# Mutating a minibinder against a cell wall hydrolase

The target is a cell wall hydrolase from Pseudomonadota.

Target sequence: MLISTAALCLALNVFHEARGEFIPGQYAVAMVTLNRAEQDPAKVCDVVFKRHQFSWTKDVKLTKKGWAIPAHLINATNKEPEAWALAWRIAQWSLAGNMPDLTKGAKFYHAKRVAPSWRLAMTRVKTLGAHVFYRA

Starting binder: MTKEKIEEILKEAKDFLLMIIDHVFLDGKRKKIDKGYVYQQLRSFVKDDDDEDDETIEYLLEELKKLIKDIFKRFEEIFQ

Co-folded model of the target and the binder:
Amino acid sequence: MLISTAALCLALNVFHEARGEFIPGQYAVAMVTLNRAEQDPAKVCDVVFKRHQFSWTKDVKLTKKGWAIPAHLINATNKEPEAWALAWRIAQWSLAGNMPDLTKGAKFYHAKRVAPSWRLAMTRVKTLGAHVFYRA
Amino acid sequence: MTKEKIEEILKEAKDFLLMIIDHVFLDGKRKKIDKGYVYQQLRSFVKDDDDEDDETIEYLLEELKKLIKDIFKRFEEIFQ
Repeated sequence: MLISTAALCLALNVFHEARGEFIPGQYAVAMVTLNRAEQDPAKVCDVVFKRHQFSWTKDVKLTKKGWAIPAHLINATNKEPEAWALAWRIAQWSLAGNMPDLTKGAKFYHAKRVAPSWRLAMTRVKTLGAHVFYRA
Repeated sequence: MTKEKIEEILKEAKDFLLMIIDHVFLDGKRKKIDKGYVYQQLRSFVKDDDDEDDETIEYLLEELKKLIKDIFKRFEEIFQ
């Protein structure tokens, strides 16, 4: 499936990275994505699918027509329609710019259960849901 | 925890309250007000801070409950 809209790319990232977390945690993932995109909707899809940024995207390919998403990553949203609807709504809220950035410009996060060594060189900003957020 | 950090946390929770309420009402449940669901969503600003003592956490949770009660009362008055 070819994908070209910021809203769809952002919603897919929220869904795959944070579905099932409390709403502030899912919104924070959307904000980190937008911070990496420098608040430019035109950069969102490239940020989401850039190699090694988000592990769920490892099988996504860039073609001359755009990003090609394997069917199983789209079909996962059909299996969890409430989680998908929430992720879609969060993506729309984030792109509309109606809410402040809870992560205060964070571009990094890790799951609360892990302790990656890179965190020691960064500024911890906030813990939301199952994630801890950092600025360089 | 400083007073300034406590006030920041409560302000952020208040800013998110409209987003959470909008989600509840867009599911077609305008006459259903689920403060428990809203409370669970907002407590993530408090319960996920591992560095805070239990008394500070309980204070913040009680302030969240008051915020939710007040906003839902005003919201119900608007939509009657």

Every structure described here, and every gain, loss or neutral effect, is a computational estimate rather than a measurement.

## D15->K, Q40->M, Q41->Y

The first candidate carries D15->K, Q40->M and Q41->Y, and its predicted affinity is far lower. The model cannot place it reliably. In the starting binder, Q41 lies against target F22 and I23 and hydrogen-bonds to the I23 backbone, an arrangement that a bulky tyrosine may disrupt. The starting binder remains the template, the best design so far and the basis for further mutations.

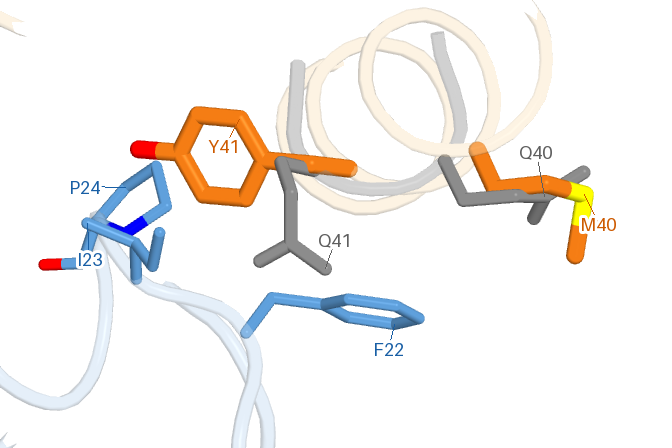
Q41->Y and Q40->M near target F22, I23 and P24, with old side chains in gray, new ones in orange and target residues in blue. Each close-up shows one of several predicted models, with close polar atoms joined by dashes; the text goes by what most predictions agree on, which may be fewer bonds.

## R30->D, F45->I, D48->S

Together, R30->D, F45->I and D48->S bring a predicted gain and form the new template. On the binder's second helix, residue 48 gives up a salt bridge to target K112 but now contacts K126 and L128 and makes a backbone hydrogen bond with T127. A smaller side chain may let it approach this target strand. I45 keeps phenylalanine's contacts with target P24 and L102, while loop residue 30 has no stable partner before or after.

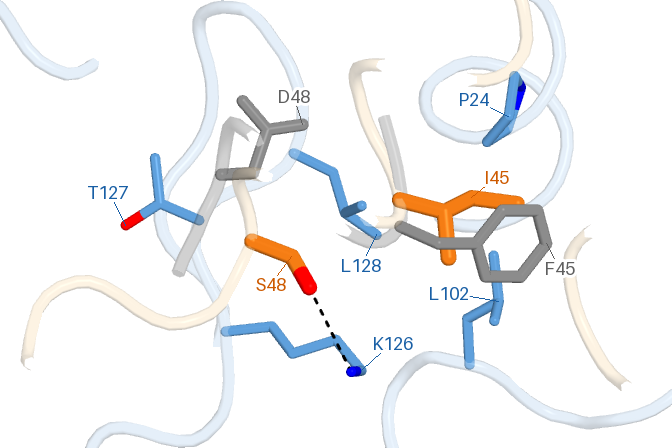
D48->S and F45->I with target P24, L102, K126, T127 and L128.

## K31->R, S48->F

With K31->R and S48->F, the binder is much less likely to bind, by the model, and has no dependable pose. Binder K31 only grazes target E82, so the likelier cause is a large ring crowding the strand beside position 48.

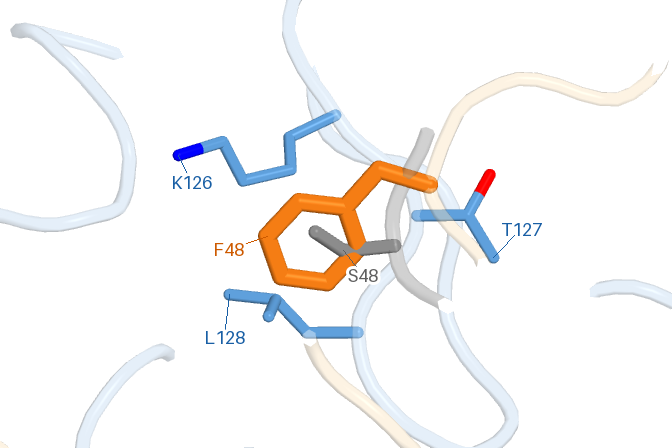
S48->F beside target K126, T127 and L128.

## I45->V, D50->S

The pair I45->V and D50->S underperforms in silico. Valine still reaches target P24 and L102, though with less hydrophobic surface. Serine loses the salt bridge to target R124, which binder D49 takes over, so the contacts do not clearly explain the loss.

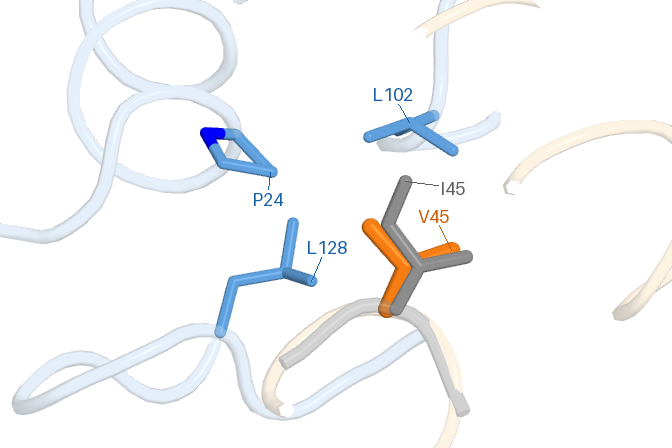
I45->V with target P24, L102 and L128.

## Q40->T, Q41->L, K47->S

Combining Q40->T, Q41->L and K47->S is predicted to weaken binding sharply, leaving the pose uncertain. Binder Q40 and K47 are marginal contacts in the template. Suspicion therefore falls on L41, whose side chain cannot hydrogen-bond to the target I23 backbone.

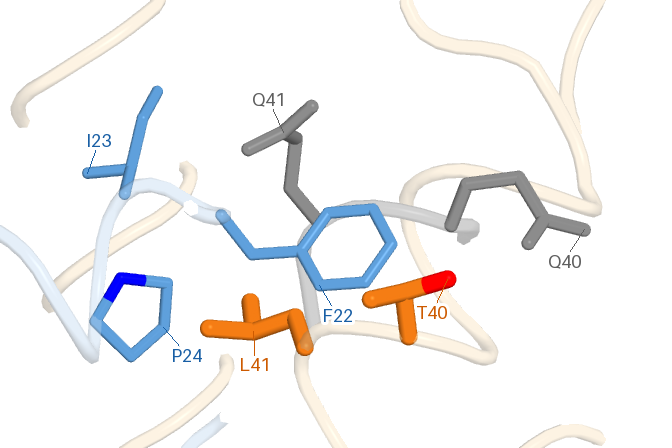
Q41->L and Q40->T near target F22, I23 and P24.

## H23->F, Q41->L, D50->L

H23->F, Q41->L and D50->L produce a large predicted loss, with no reliable complex. Binder H23 rests on target L86, R89 and W93, but phenylalanine's fit there cannot be judged separately, since the two leucines remove both the amide at 41 and the charge that pairs with target R124.

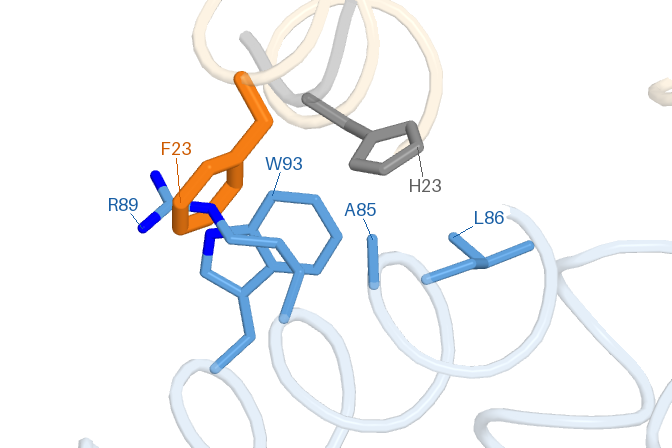
H23->F among target A85, L86, R89 and W93.

## E8->W, F16->M, L26->W

For E8->W, F16->M and L26->W, predicted affinity is much lower and the binding mode is unresolved. On the first helix, binder E8 can no longer form its salt bridge with target K104, and a large ring enters near target R89. The aromatic contact of F16 with target P24, Y27, M99 and L102 changes too, leaving several possible causes.

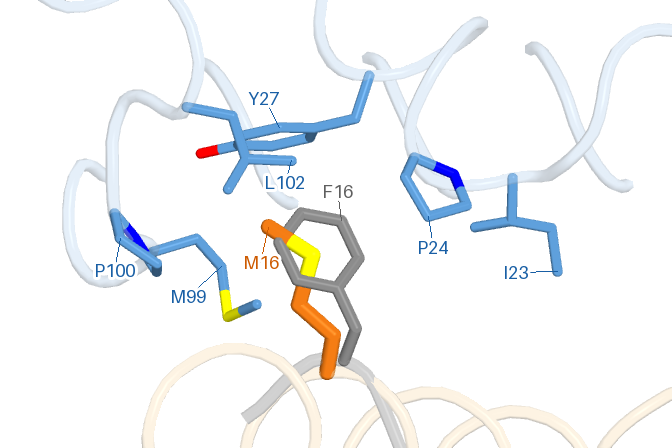
F16->M with target I23, P24, Y27, M99, P100 and L102.

## I20->N, Q40->S

The candidate with I20->N and Q40->S underperforms badly in silico and finds no convincing pose. Binder I20 covers target I23, whereas Q40 only brushes target F22. Placing a polar amide against hydrophobic I23 is the more plausible cost.

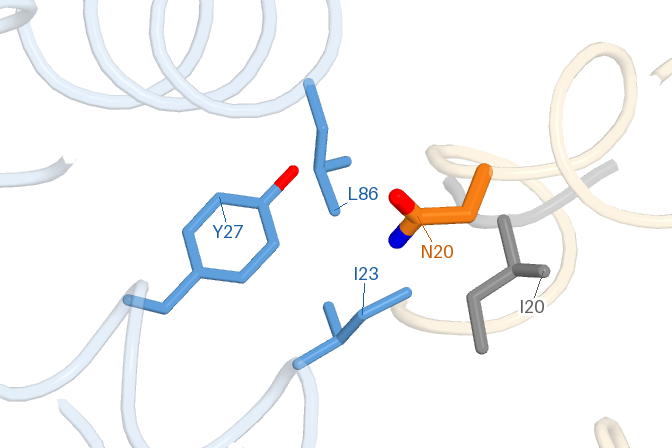
I20->N near target I23, Y27 and L86.

## M19->S, S44->N, I45->Q

M19->S, S44->N and I45->Q make the binder far less likely to bind, by the model, which cannot settle on a pose. In the template, M19 meets target W93 and M99, S44 meets F22, and I45 meets P24 and L102. Two hydrophobic contacts turn polar at once, probably a poor match for these nonpolar surfaces.

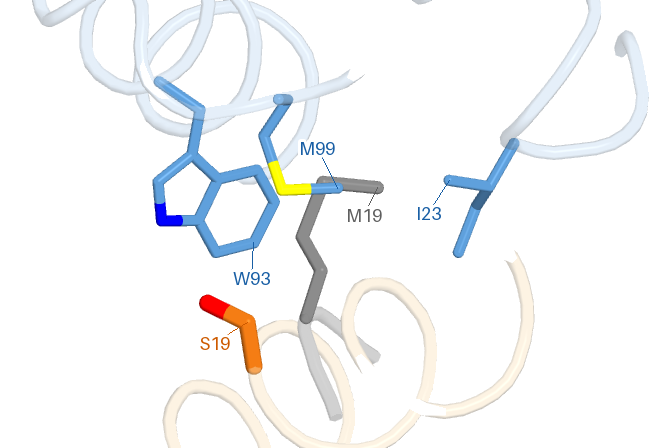
M19->S near target I23, W93 and M99.

## D15->A, Q41->N

With D15->A and Q41->N, predicted affinity is higher, and both mutations enter the template. Alanine sits against target M99 and P100, which the charged aspartate scarcely reached. Asparagine preserves the hydrogen bond to the target I23 backbone and adds P24 to its contacts with F22 and I23. Binder E12 and Q40 also gain contacts, suggesting that the shorter side chains allow a closer fit.

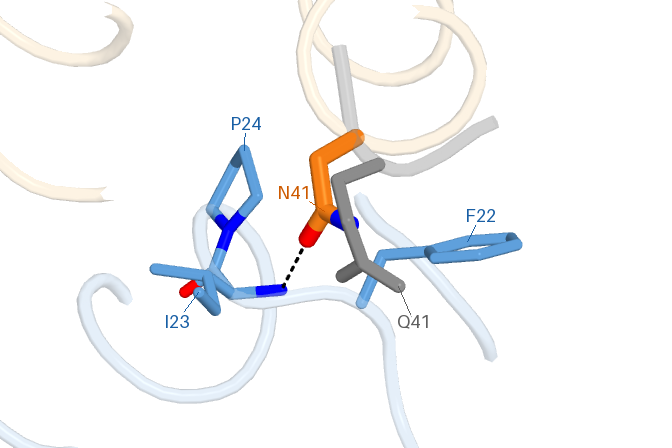
Q41->N with target F22, I23 and P24.

## D22->L, L26->E, N41->L

D22->L, L26->E and N41->L give a steep predicted loss and no trustworthy pose. Binder D22 is only a slight contact for target W93, while L26 leans on target R89. Leucine at 41 again removes the hydrogen-bonding amide, a likely contributor, although it never appears alone.

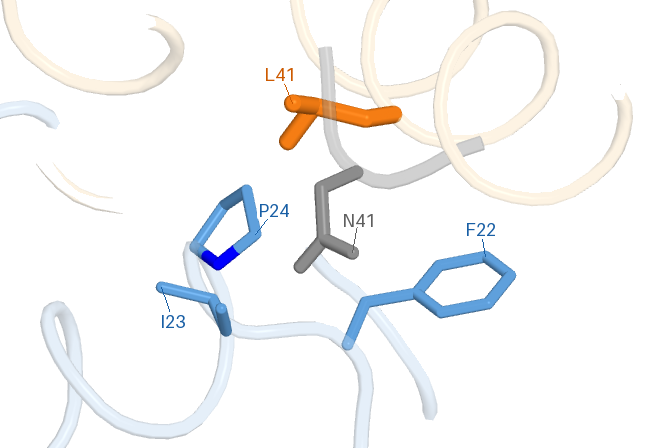
N41->L beside target F22, I23 and P24.

## A15->L, Y37->F, S44->A

The set A15->L, Y37->F and S44->A is predicted to weaken binding greatly. L15 still contacts target M99 and P100, F37 meets target I23, and residue 44 shifts from target F22 to P24, which binder N41 no longer reaches. These modest rearrangements do not account for so large a loss.

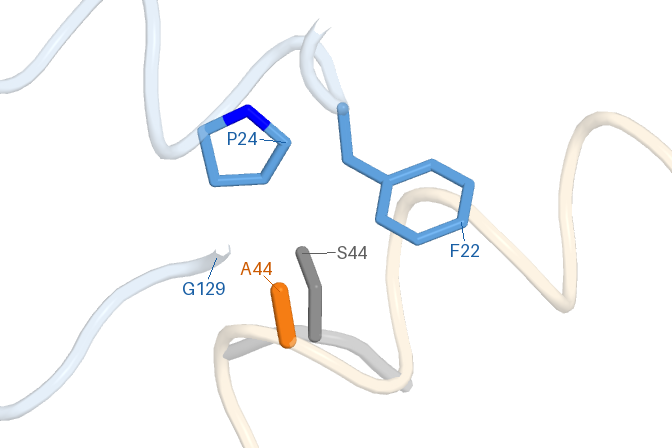
S44->A with target F22, P24 and G129.

## F16->V, Y37->L, Q40->F

Predicted affinity is lower with F16->V, Y37->L and Q40->F. Binder F16 spans target P24, Y27, M99, P100 and L102, but valine only skims the patch and seems too short to fill it. L37 has no lasting contact, and F40 keeps target F22. Binder M19 gains target Y27, while S44 loses F22 and I45 loses L102.

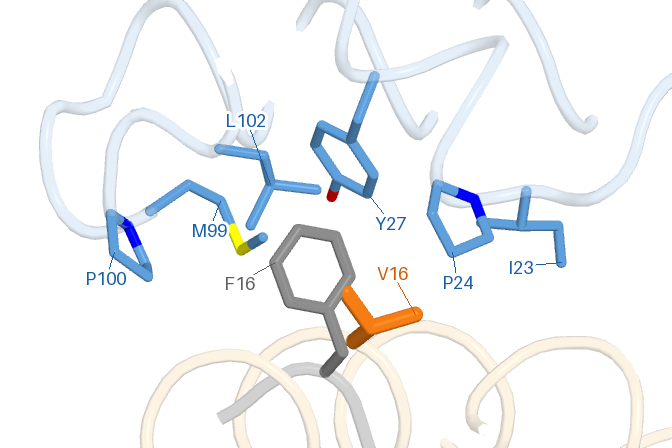
F16->V with target I23, P24, Y27, M99, P100 and L102.

## E12->P, M19->L, L26->F

E12->P, M19->L and L26->F result in a predicted loss. Binder L19 adds target I23 to W93 and M99, and F26 stays on target R89. Proline retains target P100 and L102 but forfeits the salt bridge to K104 and may distort the first helix, making it the likeliest liability.

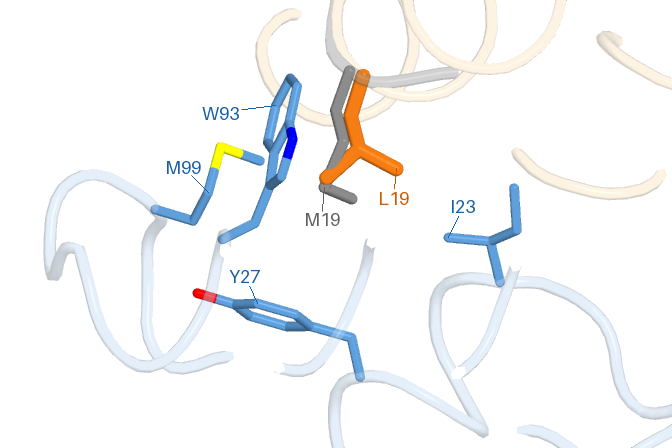
M19->L among target I23, Y27, W93 and M99.

## F16->D, L26->V, K47->R

The candidate bearing F16->D, L26->V and K47->R falls far below the template in silico, with no credible placement. Binder L26 touches only target R89, and K47 has no regular partner. A carboxylate in the hydrophobic patch that F16 occupies probably dominates, since burying charge is costly.

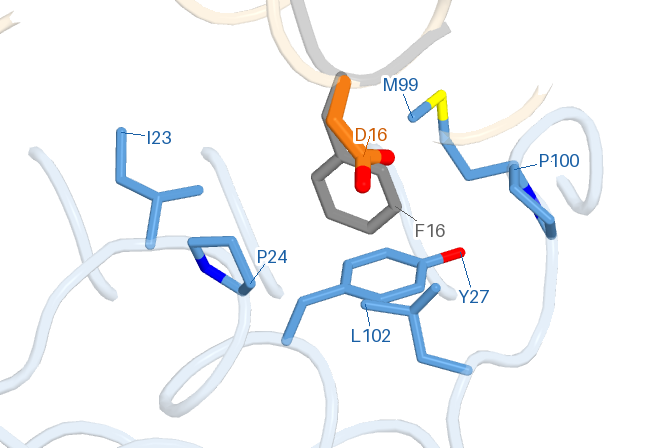
F16->D with target I23, P24, Y27, M99, P100 and L102.

## E12->R, F16->L, N41->S

With E12->R, F16->L and N41->S, predicted affinity drops markedly and the pose becomes uncertain. Arginine puts a positive charge where glutamate paired with target K104. Leucine reshapes the hydrophobic contact at 16, and serine may be too short to reach the target I23 backbone. Any of these could contribute.

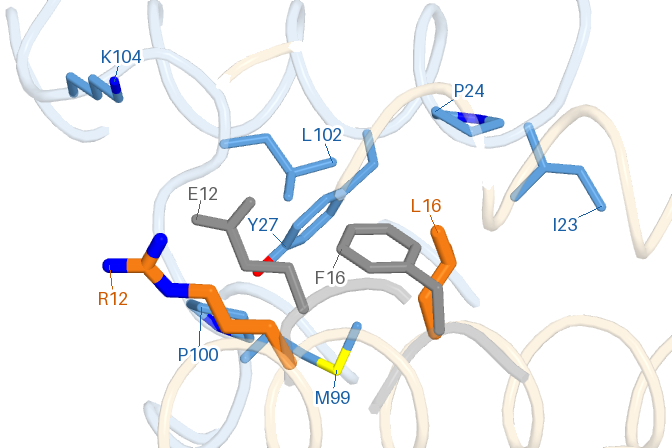
F16->L and E12->R with target I23, P24, Y27, M99, P100, L102 and K104.

## A15->L, I20->K, D49->S

A15->L, I20->K and D49->S leave the binder much less likely to bind, by the model, and without a well-defined pose. Binder D49 hardly engages target R124. More probably, lysine is ill suited to covering target I23, or leucine is too large beside target M99 and P100.

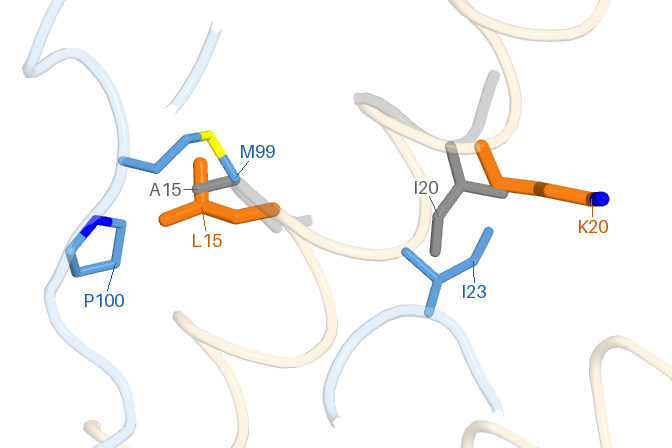
A15->L and I20->K near target I23, M99 and P100.

## D22->E, D49->E, D50->E

Lengthening three acidic side chains through D22->E, D49->E and D50->E leaves predicted affinity essentially unchanged, and the template stays. E49 gains a salt bridge to target K126, E50 keeps R124 and adds a hydrogen bond to T127, and E22 remains marginal at target W93. Solvent exposure and flexibility may offset the extra polar contacts.

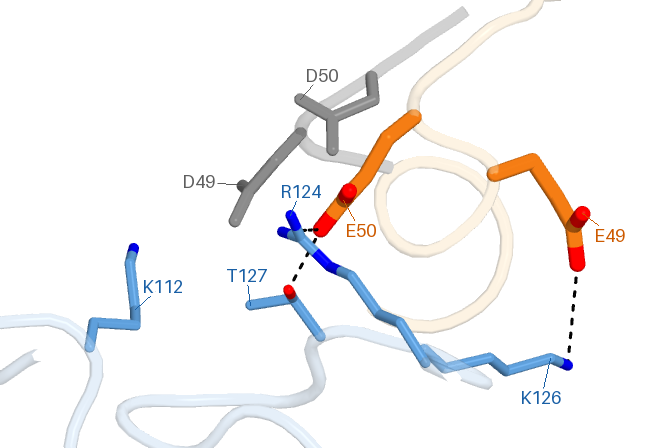
D50->E and D49->E with target K112, R124, K126 and T127.

## F16->M, M19->F, S48->A

The combination of F16->M, M19->F and S48->A outperforms the template in silico and replaces it. Where M19 met target W93 and M99, F19 also reaches I23, Y27, L86, R89 and I90. M16 keeps target P24, Y27 and M99 and gains I23, but gives up P100 and L102. Its flexibility may accommodate the neighboring ring, a partner it lacked in the earlier candidate with F16->M.

Binder A48 restores the contacts with target K126 and L128 and the backbone hydrogen bond to T127, which S48 no longer held steadily. Binder I45 loses target L102. No single mutation can be credited with the gain.

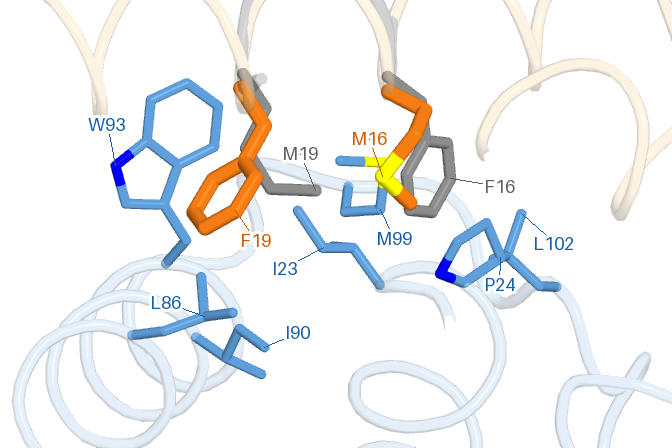
F16->M and M19->F with target I23, P24, L86, I90, W93, M99 and L102.

## The resulting design

The last candidate is the best overall, with a confidently modelled interface and much higher predicted affinity than the starting binder. It carries D15->A, F16->M, M19->F, R30->D, Q41->N, F45->I and D48->A.

Final binder: MTKEKIEEILKEAKAMLLFIIDHVFLDGKDKKIDKGYVYQNLRSIVKADDDEDDETIEYLLEELKKLIKDIFKRFEEIFQ

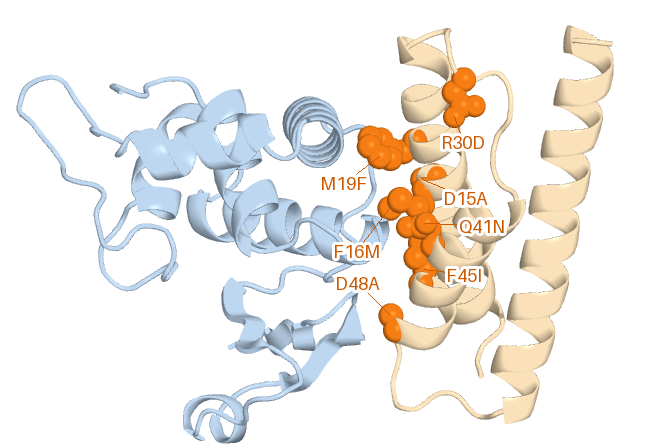
The whole final complex, with the target in pale blue, the binder in pale orange and side chains that differ from the start as orange spheres.

## What the target wants from a binder

The predictions favor a hydrophobic core on the binder's first helix: an aromatic at 19 reaching target Y27, L86, I90 and W93, a long nonpolar residue at 16, and isoleucine at 20 over target I23. A small alanine suits position 15, beside target M99.

On the second helix, they favor an amide at 41 that hydrogen-bonds to the target I23 backbone, isoleucine at 45 against target P24, and a small residue at 48 beside the strand from K126 to L128. Around the rim, acidic residues at 8 and 12 pair with target K104, and one at 50 pairs with R124, though additional salt bridges bring no evident benefit.

The predictions disfavor polar or charged residues at 16, 19, 20 and 45, bulk at 15 and 48, loss of the amide at 41, and proline or positive charge at 12. Because every candidate combines mutations, these preferences remain inferences from the series as a whole.